Minibinder designs against 8-oxo-dGTP diphosphatase

A tyrosine on one of the strands of 8-oxo-dGTP diphosphatase marked the site, offering both an aromatic ring and a hydroxyl to a binder. Around it lay nonpolar side chains, several glutamates and stretches of accessible backbone. Structures and binding effects here all came from a model, and experiments might show otherwise.

Target sequence: MIRNVAIIILYDNKKRILLQHRKEDAERLPGYWGFFGGGIDEGETPEEAVRRETKEELNYELGNPKLIMVQEFKGKHHDGTKYVFVEKYNPSKKLKLCEGQGMKWVLLNETKLLKIVDHDIEVLGYIKDKF

Starting binder, 94 residues: DAELDAQIYRIIDRFLDAIGASPEERAKIRQELIEDDNFTQNEKAQIALVFSNAHFRFRRSGDKDEARRELREALRRILARARSSRSRSSRSRR

A model of the two together, with the target as the first chain:
Amino acid sequence: MIRNVAIIILYDNKKRILLQHRKEDAERLPGYWGFFGGGIDEGETPEEAVRRETKEELNYELGNPKLIMVQEFKGKHHDGTKYVFVEKYNPSKKLKLCEGQGMKWVLLNETKLLKIVDHDIEVLGYIKDKF
Amino acid sequence: DAELDAQIYRIIDRFLDAIGASPEERAKIRQELIEDDNFTQNEKAQIALVFSNAHFRFRRSGDKDEARRELREALRRILARARSSRSRSSRSRR
Repeated sequence: MIRNVAIIILYDNKKRILLQHRKEDAERLPGYWGFFGGGIDEGETPEEAVRRETKEELNYELGNPKLIMVQEFKGKHHDGTKYVFVEKYNPSKKLKLCEGQGMKWVLLNETKLLKIVDHDIEVLGYIKDKF
Repeated sequence: DAELDAQIYRIIDRFLDAIGASPEERAKIRQELIEDDNFTQNEKAQIALVFSNAHFRFRRSGDKDEARRELREALRRILARARSSRSRSSRSRR
């Protein structure tokens, strides 16, 4: 089975990025950090998917998300392609976490102290020299 | 963005390699889809998605002619949408 995913990197004026934090008692990957996003549905473009997922997870309307990376990955259960979008957070719009997961604005160098989902480690490395 | 373009072309090339495309066909596709810069980044993402799906389907079926036909049809739709979007955008700026 193939899984194509789109993720969003929201960043702020302080060069922090928004990460999703799984609870310590979560059934899967407890305590892990990663980007918001999800699977690309049948008939969706990657941009349509990232807009839908960001609205669903954060109740946030993306303005002009920009594609910055296309990552191929090989997972235990499926191969896939990750489409990485970036957008500067608009503080006039409020974020609302719509699931029982946490969120936190972190500096890029703070991510070294976090348990990051495997293929998001590569994304963090990719953006390190771009901010 | 040259690095992003290279990433997208690698996805395209994996499919072309899997179906045994000639060097001439690979060069033509790279030129038309990536190097001529005829597509926005969002459109390039759509192109990458279509090639990735075609590659996965070919890995499971082994039928390269079917994979080529489906890919061509999907690309035709992307190109049609891109032309329509640019036409409306140009008009709205007047």

The starting binder met the target mainly through two helices. On helix 1, L4, Q7 and I11 lay along the target strand running from L67 to E72, with E3 and R14 forming salt bridges to the target's K130 and E72. On helix 3, A45 and L49 rested against the target's P46 and the tyrosine, Y83. Every change was made in the binder, on the running best, which at first was this starting sequence.

Design 1. Following R59E, the target was predicted to be bound about as well as by the running best. The arginine on helix 3 had formed a salt bridge with the target's D79, whereas the glutamate found no lasting partner. That ion pair appeared to contribute little, and the change was not kept.

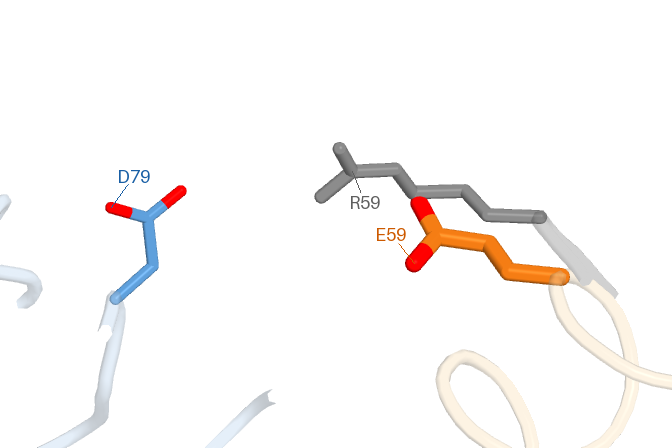
R59E beside the target's D79, with the old side chain in gray, the new one in orange and target residues in blue. Dashes in these pictures mark polar contacts in a single prediction; the discussion ignores those that don't recur across predictions.

Design 2. Q46A in the binder: likely a better binder than the running best. Both glutamine and alanine at this helix 3 position lay against the target's loop residue T45. Elsewhere, binder Q7 stopped packing against target Y126, and binder A48 eased away from Y83. The contacts did not explain the gain, though a small, helix-favoring residue may have made the same contact at less cost. This became the running best.

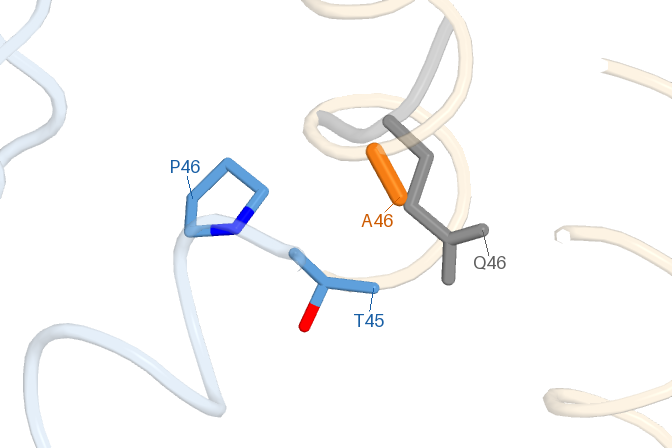
Q46A with the target's T45 and P46.

Design 3. If A45R, A48N and R81L were introduced together, binding was expected to weaken greatly. On helix 3, A45 had nestled among the target's P46, L67 and Y83. Arginine kept L67 but brought its positive charge close to the target's K66, and N48 lost the alanine's faint touch on Y83. On helix 4, L81 traded a salt bridge with target E48 for packing on P46. The binder also sat in a different pose. Crowding and repulsion at position 45 were plausible causes, but were not isolated. Nothing was kept.

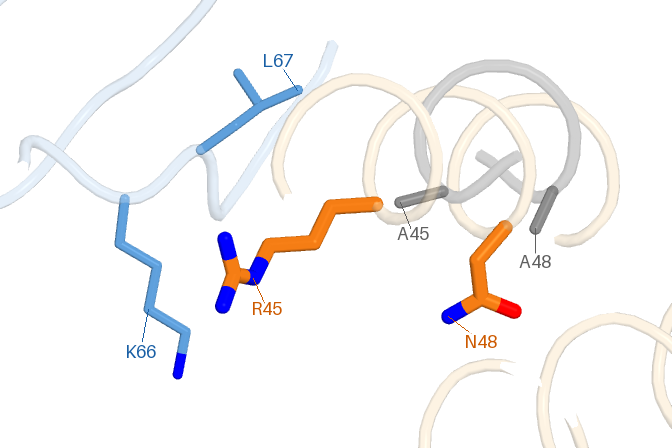
A45R and A48N with the target's K66 and L67, the old binder laid onto the new pose.

Design 4. For R10M, A48L and R81A, the model expected binding to hold. L48 reached the target's V70 and Y83, where alanine had only grazed Y83, and binder I8 also came against V70. However, M10 on helix 1 and A81 gave up salt bridges with target E72 and E48, and binder R14 no longer packed on E72. Added nonpolar contact may have offset the lost ion pairs, or neither mattered much. The running best stood.

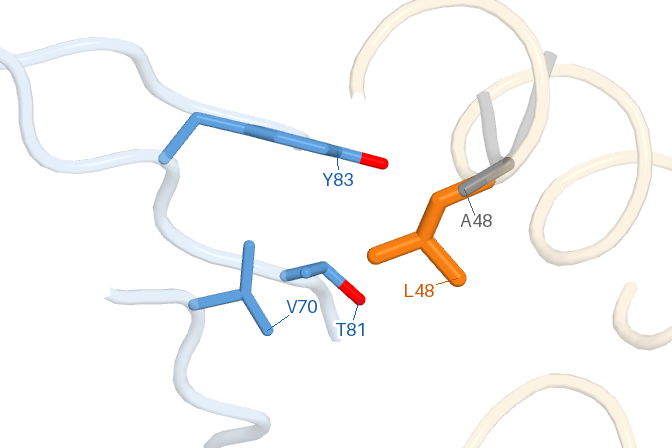
A48L with the target's V70, T81 and Y83.

Design 5. With L49R, F56L and R81K, the predicted affinity fell sharply. L49 had sat among the target's N4, I40, P46 and Y83, with its backbone hydrogen bonded to Y83. Arginine gained a hydrogen bond to the I40 backbone but lost both interactions with the tyrosine. L56 still lay on target I2, and K81 still paired with E48. Suspicion therefore fell on placing a long, charged side chain in the partly nonpolar hollow at position 49, although it was not tested alone. The set was dropped.

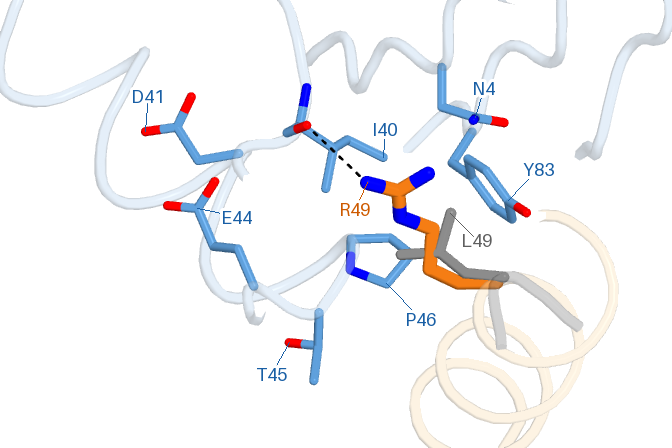
L49R with target residues including N4, I40, P46 and Y83.

Design 6. The modelled interaction between the target and the Q41I variant was essentially unaffected. The glutamine on helix 3 had just brushed the target's L67, while isoleucine packed against both K66 and L67. More nonpolar contact at this spot brought no evident benefit, and Q41 stayed.

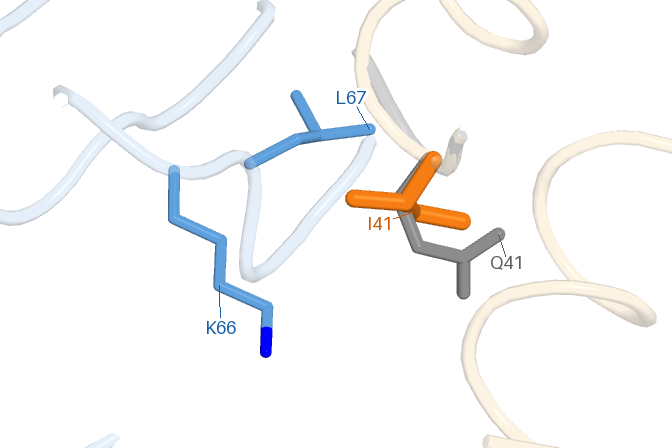
Q41I with the target's K66 and L67.

Design 7. Following L49A, the target was predicted to be bound worse than by the running best. Alanine retained P46 but lost the leucine's contacts with N4, I40 and Y83, including the backbone hydrogen bond. Binder A45 also left P46 and R81 lost its salt bridge with E48, while I11 gained contact with target T81. A methyl group seemed too small to fill this hollow, so leucine was retained.

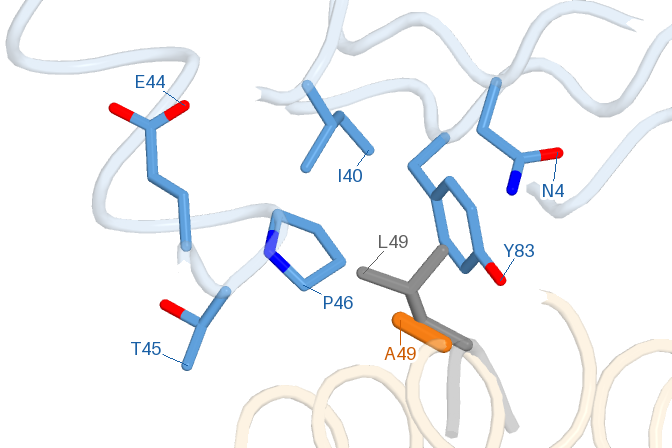
L49A with target residues including N4, I40, P46 and Y83.

Design 8. L49Y in the binder: likely on par with the running best. Like leucine, tyrosine packed on the target's N4, I40 and P46 and kept the backbone hydrogen bond to Y83, though it no longer packed against that residue. The hollow apparently had room for an aromatic ring. The change was not carried forward.

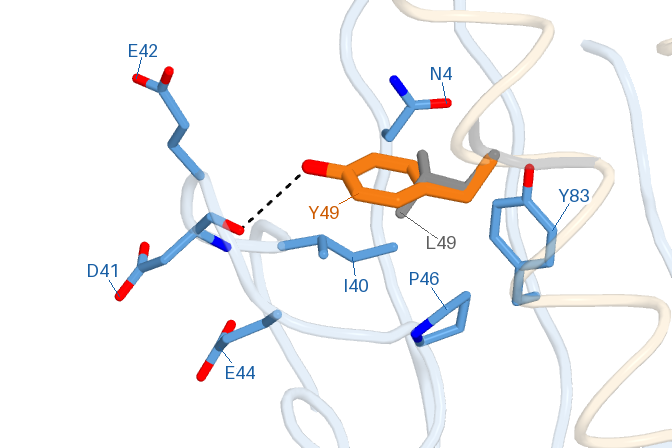
L49Y with target residues including N4, I40, P46 and Y83.

Design 9. If R14H, Q41I and R81H were introduced, binding was expected to stay about the same. The histidines replaced the arginines' salt bridges to target E72 and E48 with hydrogen bonds, and each lay against its glutamate. I41, like the glutamine, only skimmed L67. Binder N42 lost its hydrogen bonds to the target backbone at P65 and L67 and its contact with F85, at no apparent net cost. A full positive charge seemed unnecessary at 14 and 81. The running best was unchanged.

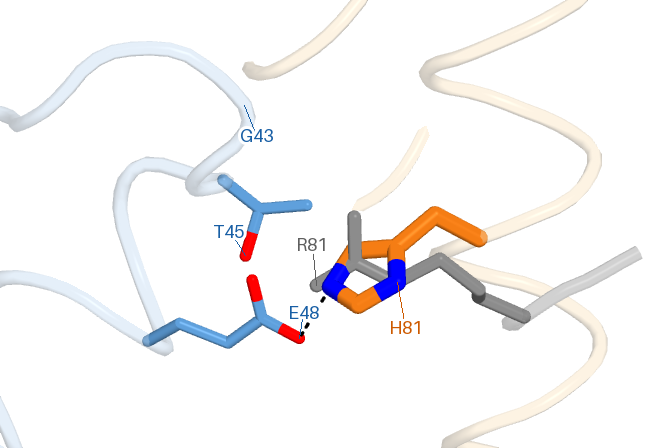
R81H with the target's G43, T45 and E48.

Design 10. For Q7Y, the model expected binding to fall steeply. From helix 1, the glutamine had hydrogen bonded to both the backbone of target V70 and the helical residue Y126. Tyrosine made neither bond and lay on V70 and E72, while binder I11 and R14 lost their packing on those residues. New contacts from binder E3 to K130 and N42 to E47 did not compensate. The slim amide probably suited a polar spot where the ring displaced its neighbors. Q7 stayed.

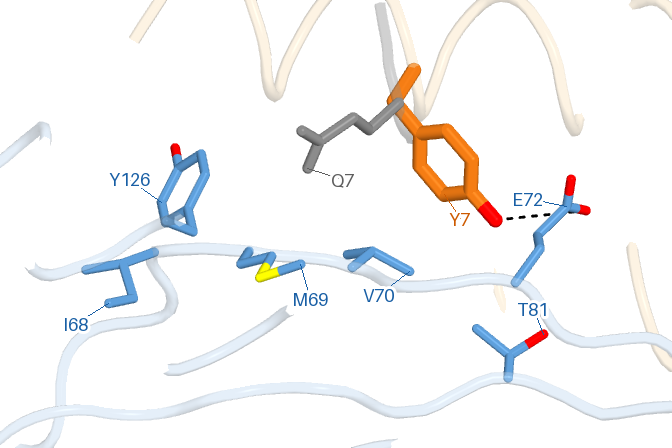
Q7Y with target residues including V70, E72 and Y126.

Design 11. With L49V, S52D and R81K, the predicted affinity stayed where it was. Valine kept the target's P46 and Y83 but lost N4, I40 and the backbone hydrogen bond. A turn further along helix 3, where serine had scarcely reached N4, D52 hydrogen bonded to it and formed a salt bridge with target R3. K81 kept the E48 pairing and bonded to the G43 backbone. These polar gains may have made up for the smaller residue at 49. None was kept.

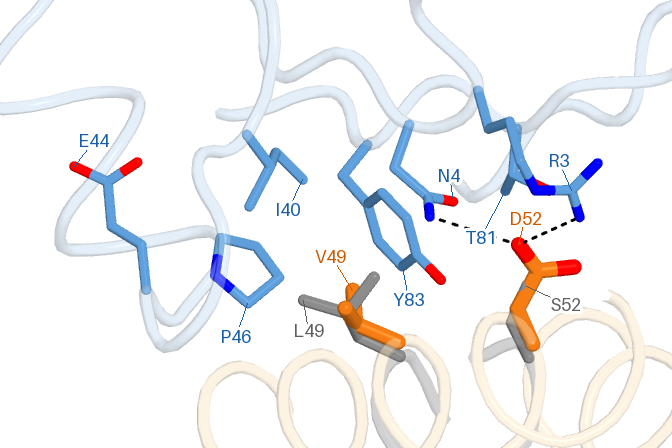
L49V and S52D with target residues including R3, N4, P46 and Y83.

Design 12. The modelled interaction between the target and the I11V, A45G, L49H variant benefited. Histidine kept all of leucine's contacts with N4, I40, P46 and Y83 and added a hydrogen bond to N4. G45 made only light contact where alanine had packed, and V11 kept E72 but let go of V70. Binder Q41 gained a hydrogen bond to the L67 backbone, S52 gained one to N4, and E3 paired with K130. A ring able to both fill the hollow and hydrogen bond may have helped, as may a closer approach allowed by the smaller residues, but the credit could not be divided. All three changes entered the new running best.

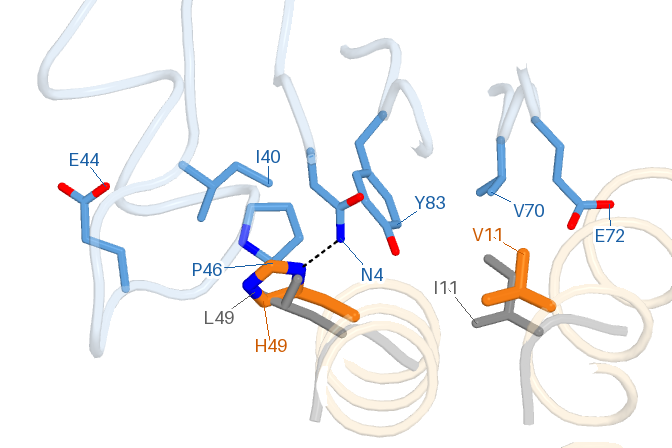
L49H and I11V with target residues including N4, P46, V70, E72 and Y83.

Design 13. Following R10L, the target was predicted to be bound as well as by the new running best. The arginine now lay against target E72 without a salt bridge, and leucine made only glancing contact. Position 10 looked peripheral, and arginine was left in place.

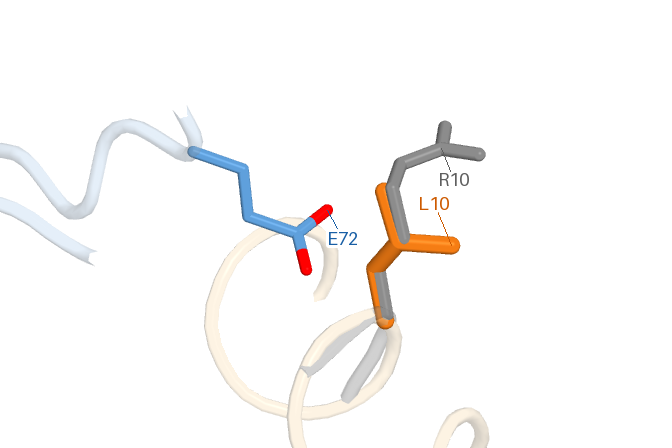
R10L with the target's E72.

Design 14. Q41I, G45L and S52A in the binder: likely a far poorer binder than the running best. L45 packed on the target's P46, L67, Y83 and F85, a fuller contact than glycine's. Yet I41 and A52 lost the hydrogen bonds to the L67 backbone and N4. Binder Q7, V11 and N42 also lost contacts with M69, E72 and the P65 backbone. Leucine may have wedged the surfaces apart, which would fit design 3, though the lost hydrogen bonds could share the blame. The set was discarded.

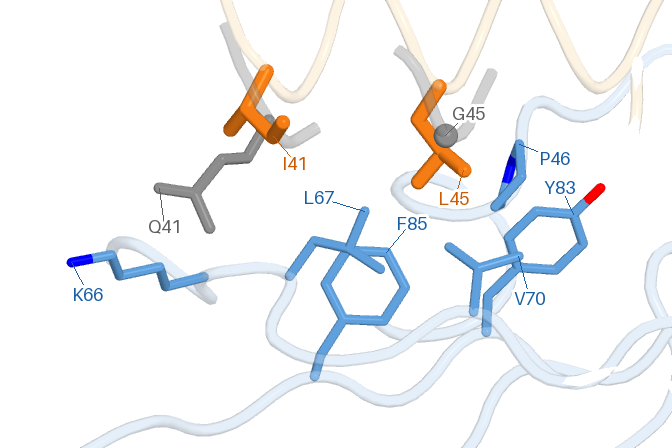
G45L and Q41I with target residues including P46, L67, Y83 and F85.

Design 15. If N42F was introduced, binding was expected to weaken. The asparagine on helix 3 had hydrogen bonded to target E47 and the backbone of P65 and L67, while resting on F85. Phenylalanine touched the same residues but could make none of those bonds. Binder E3 and L4 lost K130 and I68, despite gains by I8, S52 and N53. Since design 9 had tolerated losing the backbone bonds, the ring's bulk or the missing E47 bond probably contributed. N42 stayed.

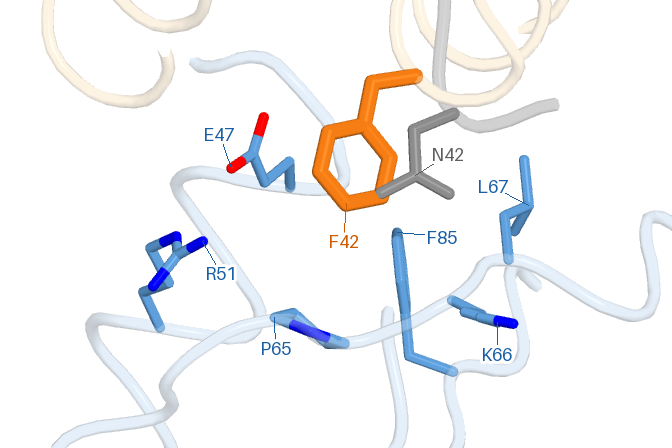
N42F with target residues including E47, P65, L67 and F85.

Design 16. For R10A, Q41V and N53V, the model expected binding to hold. V41 exchanged the hydrogen bond to the target's L67 backbone for packing on K66 and L67. A10 hardly reached E72, and V53 on helix 3 lost the asparagine's marginal contact with N4. Binder L4 also left L67, and Q7 lost its bond to Y126. The changed positions seemed permissive, and the running best stood.

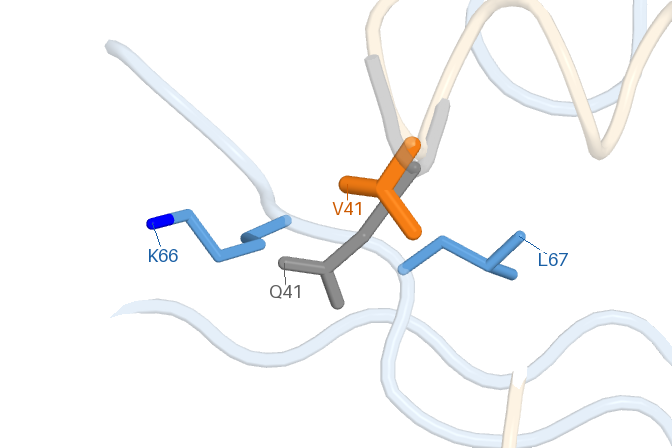
Q41V with the target's K66 and L67.

Design 17. With F56W, the predicted affinity remained about level. In the running best, this helix 3 phenylalanine had no persistent contact with the target, whereas the larger tryptophan reached I2. Contact so near the target's N-terminus seemed to add little, and the change was not kept.

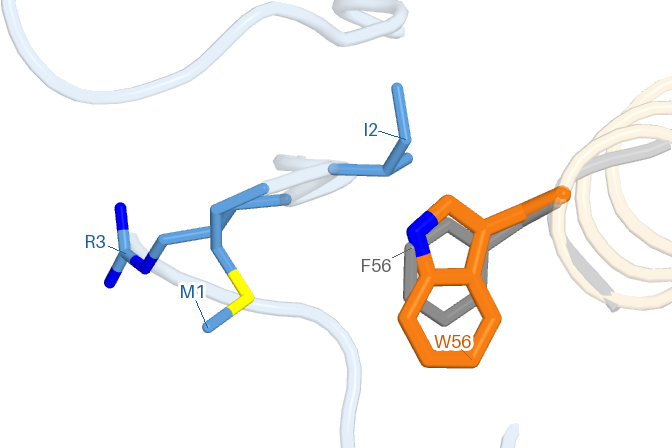
F56W with the target's M1, I2 and R3.

Design 18. The modelled interaction between the target and the L4F, F56Y, R81K variant was unaffected. On helix 1, F4 kept the leucine's contacts with target L67 and I68 and swapped M69 for V70, suggesting that this nonpolar patch accepted either shape. Y56 reached M1 and I2, while K81 kept the E48 salt bridge but lost arginine's bond to the G43 backbone. None was carried forward.

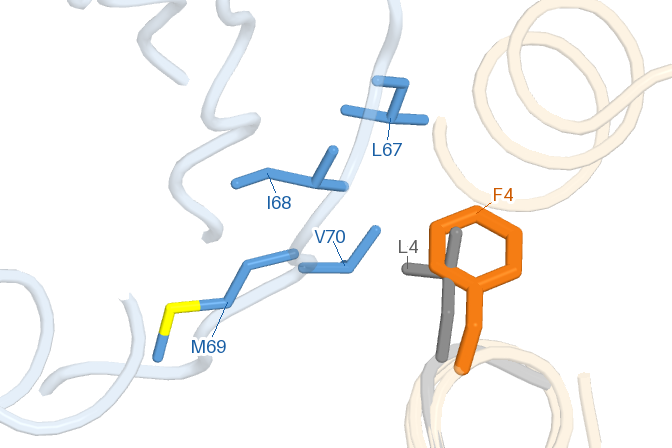
L4F with the target's L67, I68, M69 and V70.

Design 19. Following F56I, the target was predicted to be bound about as well as by the running best. Isoleucine only grazed the target's I2, where phenylalanine had made no stable contact, and binder E3 lost its salt bridge with K130. Neither difference appeared to matter much, and F56 stayed.

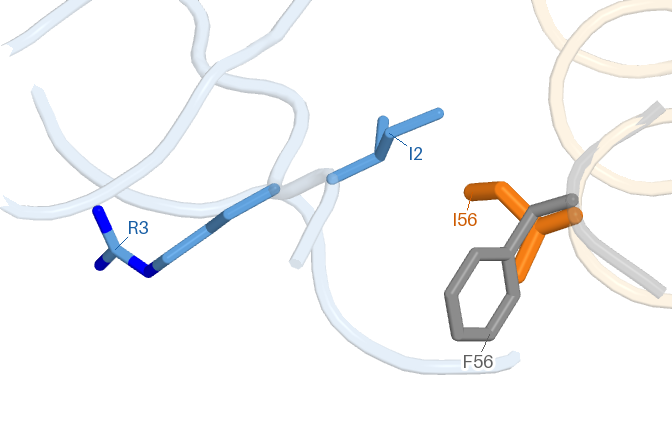
F56I with the target's I2 and R3.

The best overall was design 12, which carried I11V, A45G, Q46A and L49H. It was predicted to bind far better than the starting binder, and its interface was modelled with confidence.

Final binder: DAELDAQIYRVIDRFLDAIGASPEERAKIRQELIEDDNFTQNEKGAIAHVFSNAHFRFRRSGDKDEARRELREALRRILARARSSRSRSSRSRR

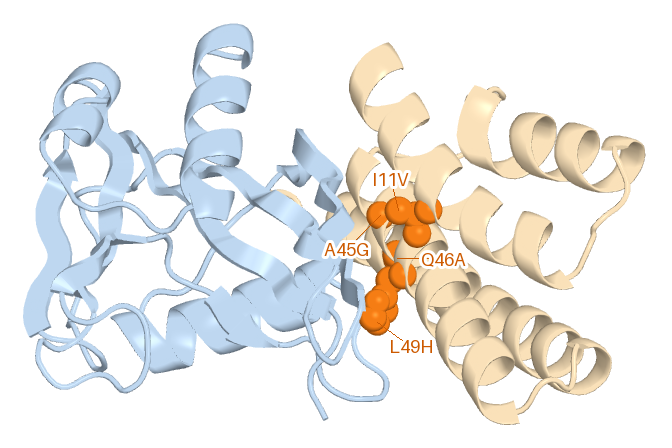
The whole final complex, with the target in pale blue, the binder in pale orange and side chains that differ from the start as orange spheres.

The predictions favored an interface carried by binder positions 7, 42 and 49. Amides suited 7 and 42, where they could hydrogen bond to the target's strand backbone and nearby Y126 or E47, and an aromatic replacement at either lowered predicted binding. Position 49 favored an uncharged side chain large enough to fill the hollow among the target's N4, I40, P46 and Y83. Leucine and tyrosine both served, and the best design used histidine, which also bonded to N4. Small residues were favored alongside: alanine at 46 and, on the evidence of combined changes only, glycine or alanine at 45. A nonpolar residue at 4 covered the target's L67 and I68.

The predictions argued against alanine at 49 and, less directly, against arginine there or a large side chain at 45. They showed little preference among the residues tried at 10, 14, 41, 56, 59 and 81, where individual salt bridges and extra nonpolar contacts seemed to count for less than a close fit at the center of the site.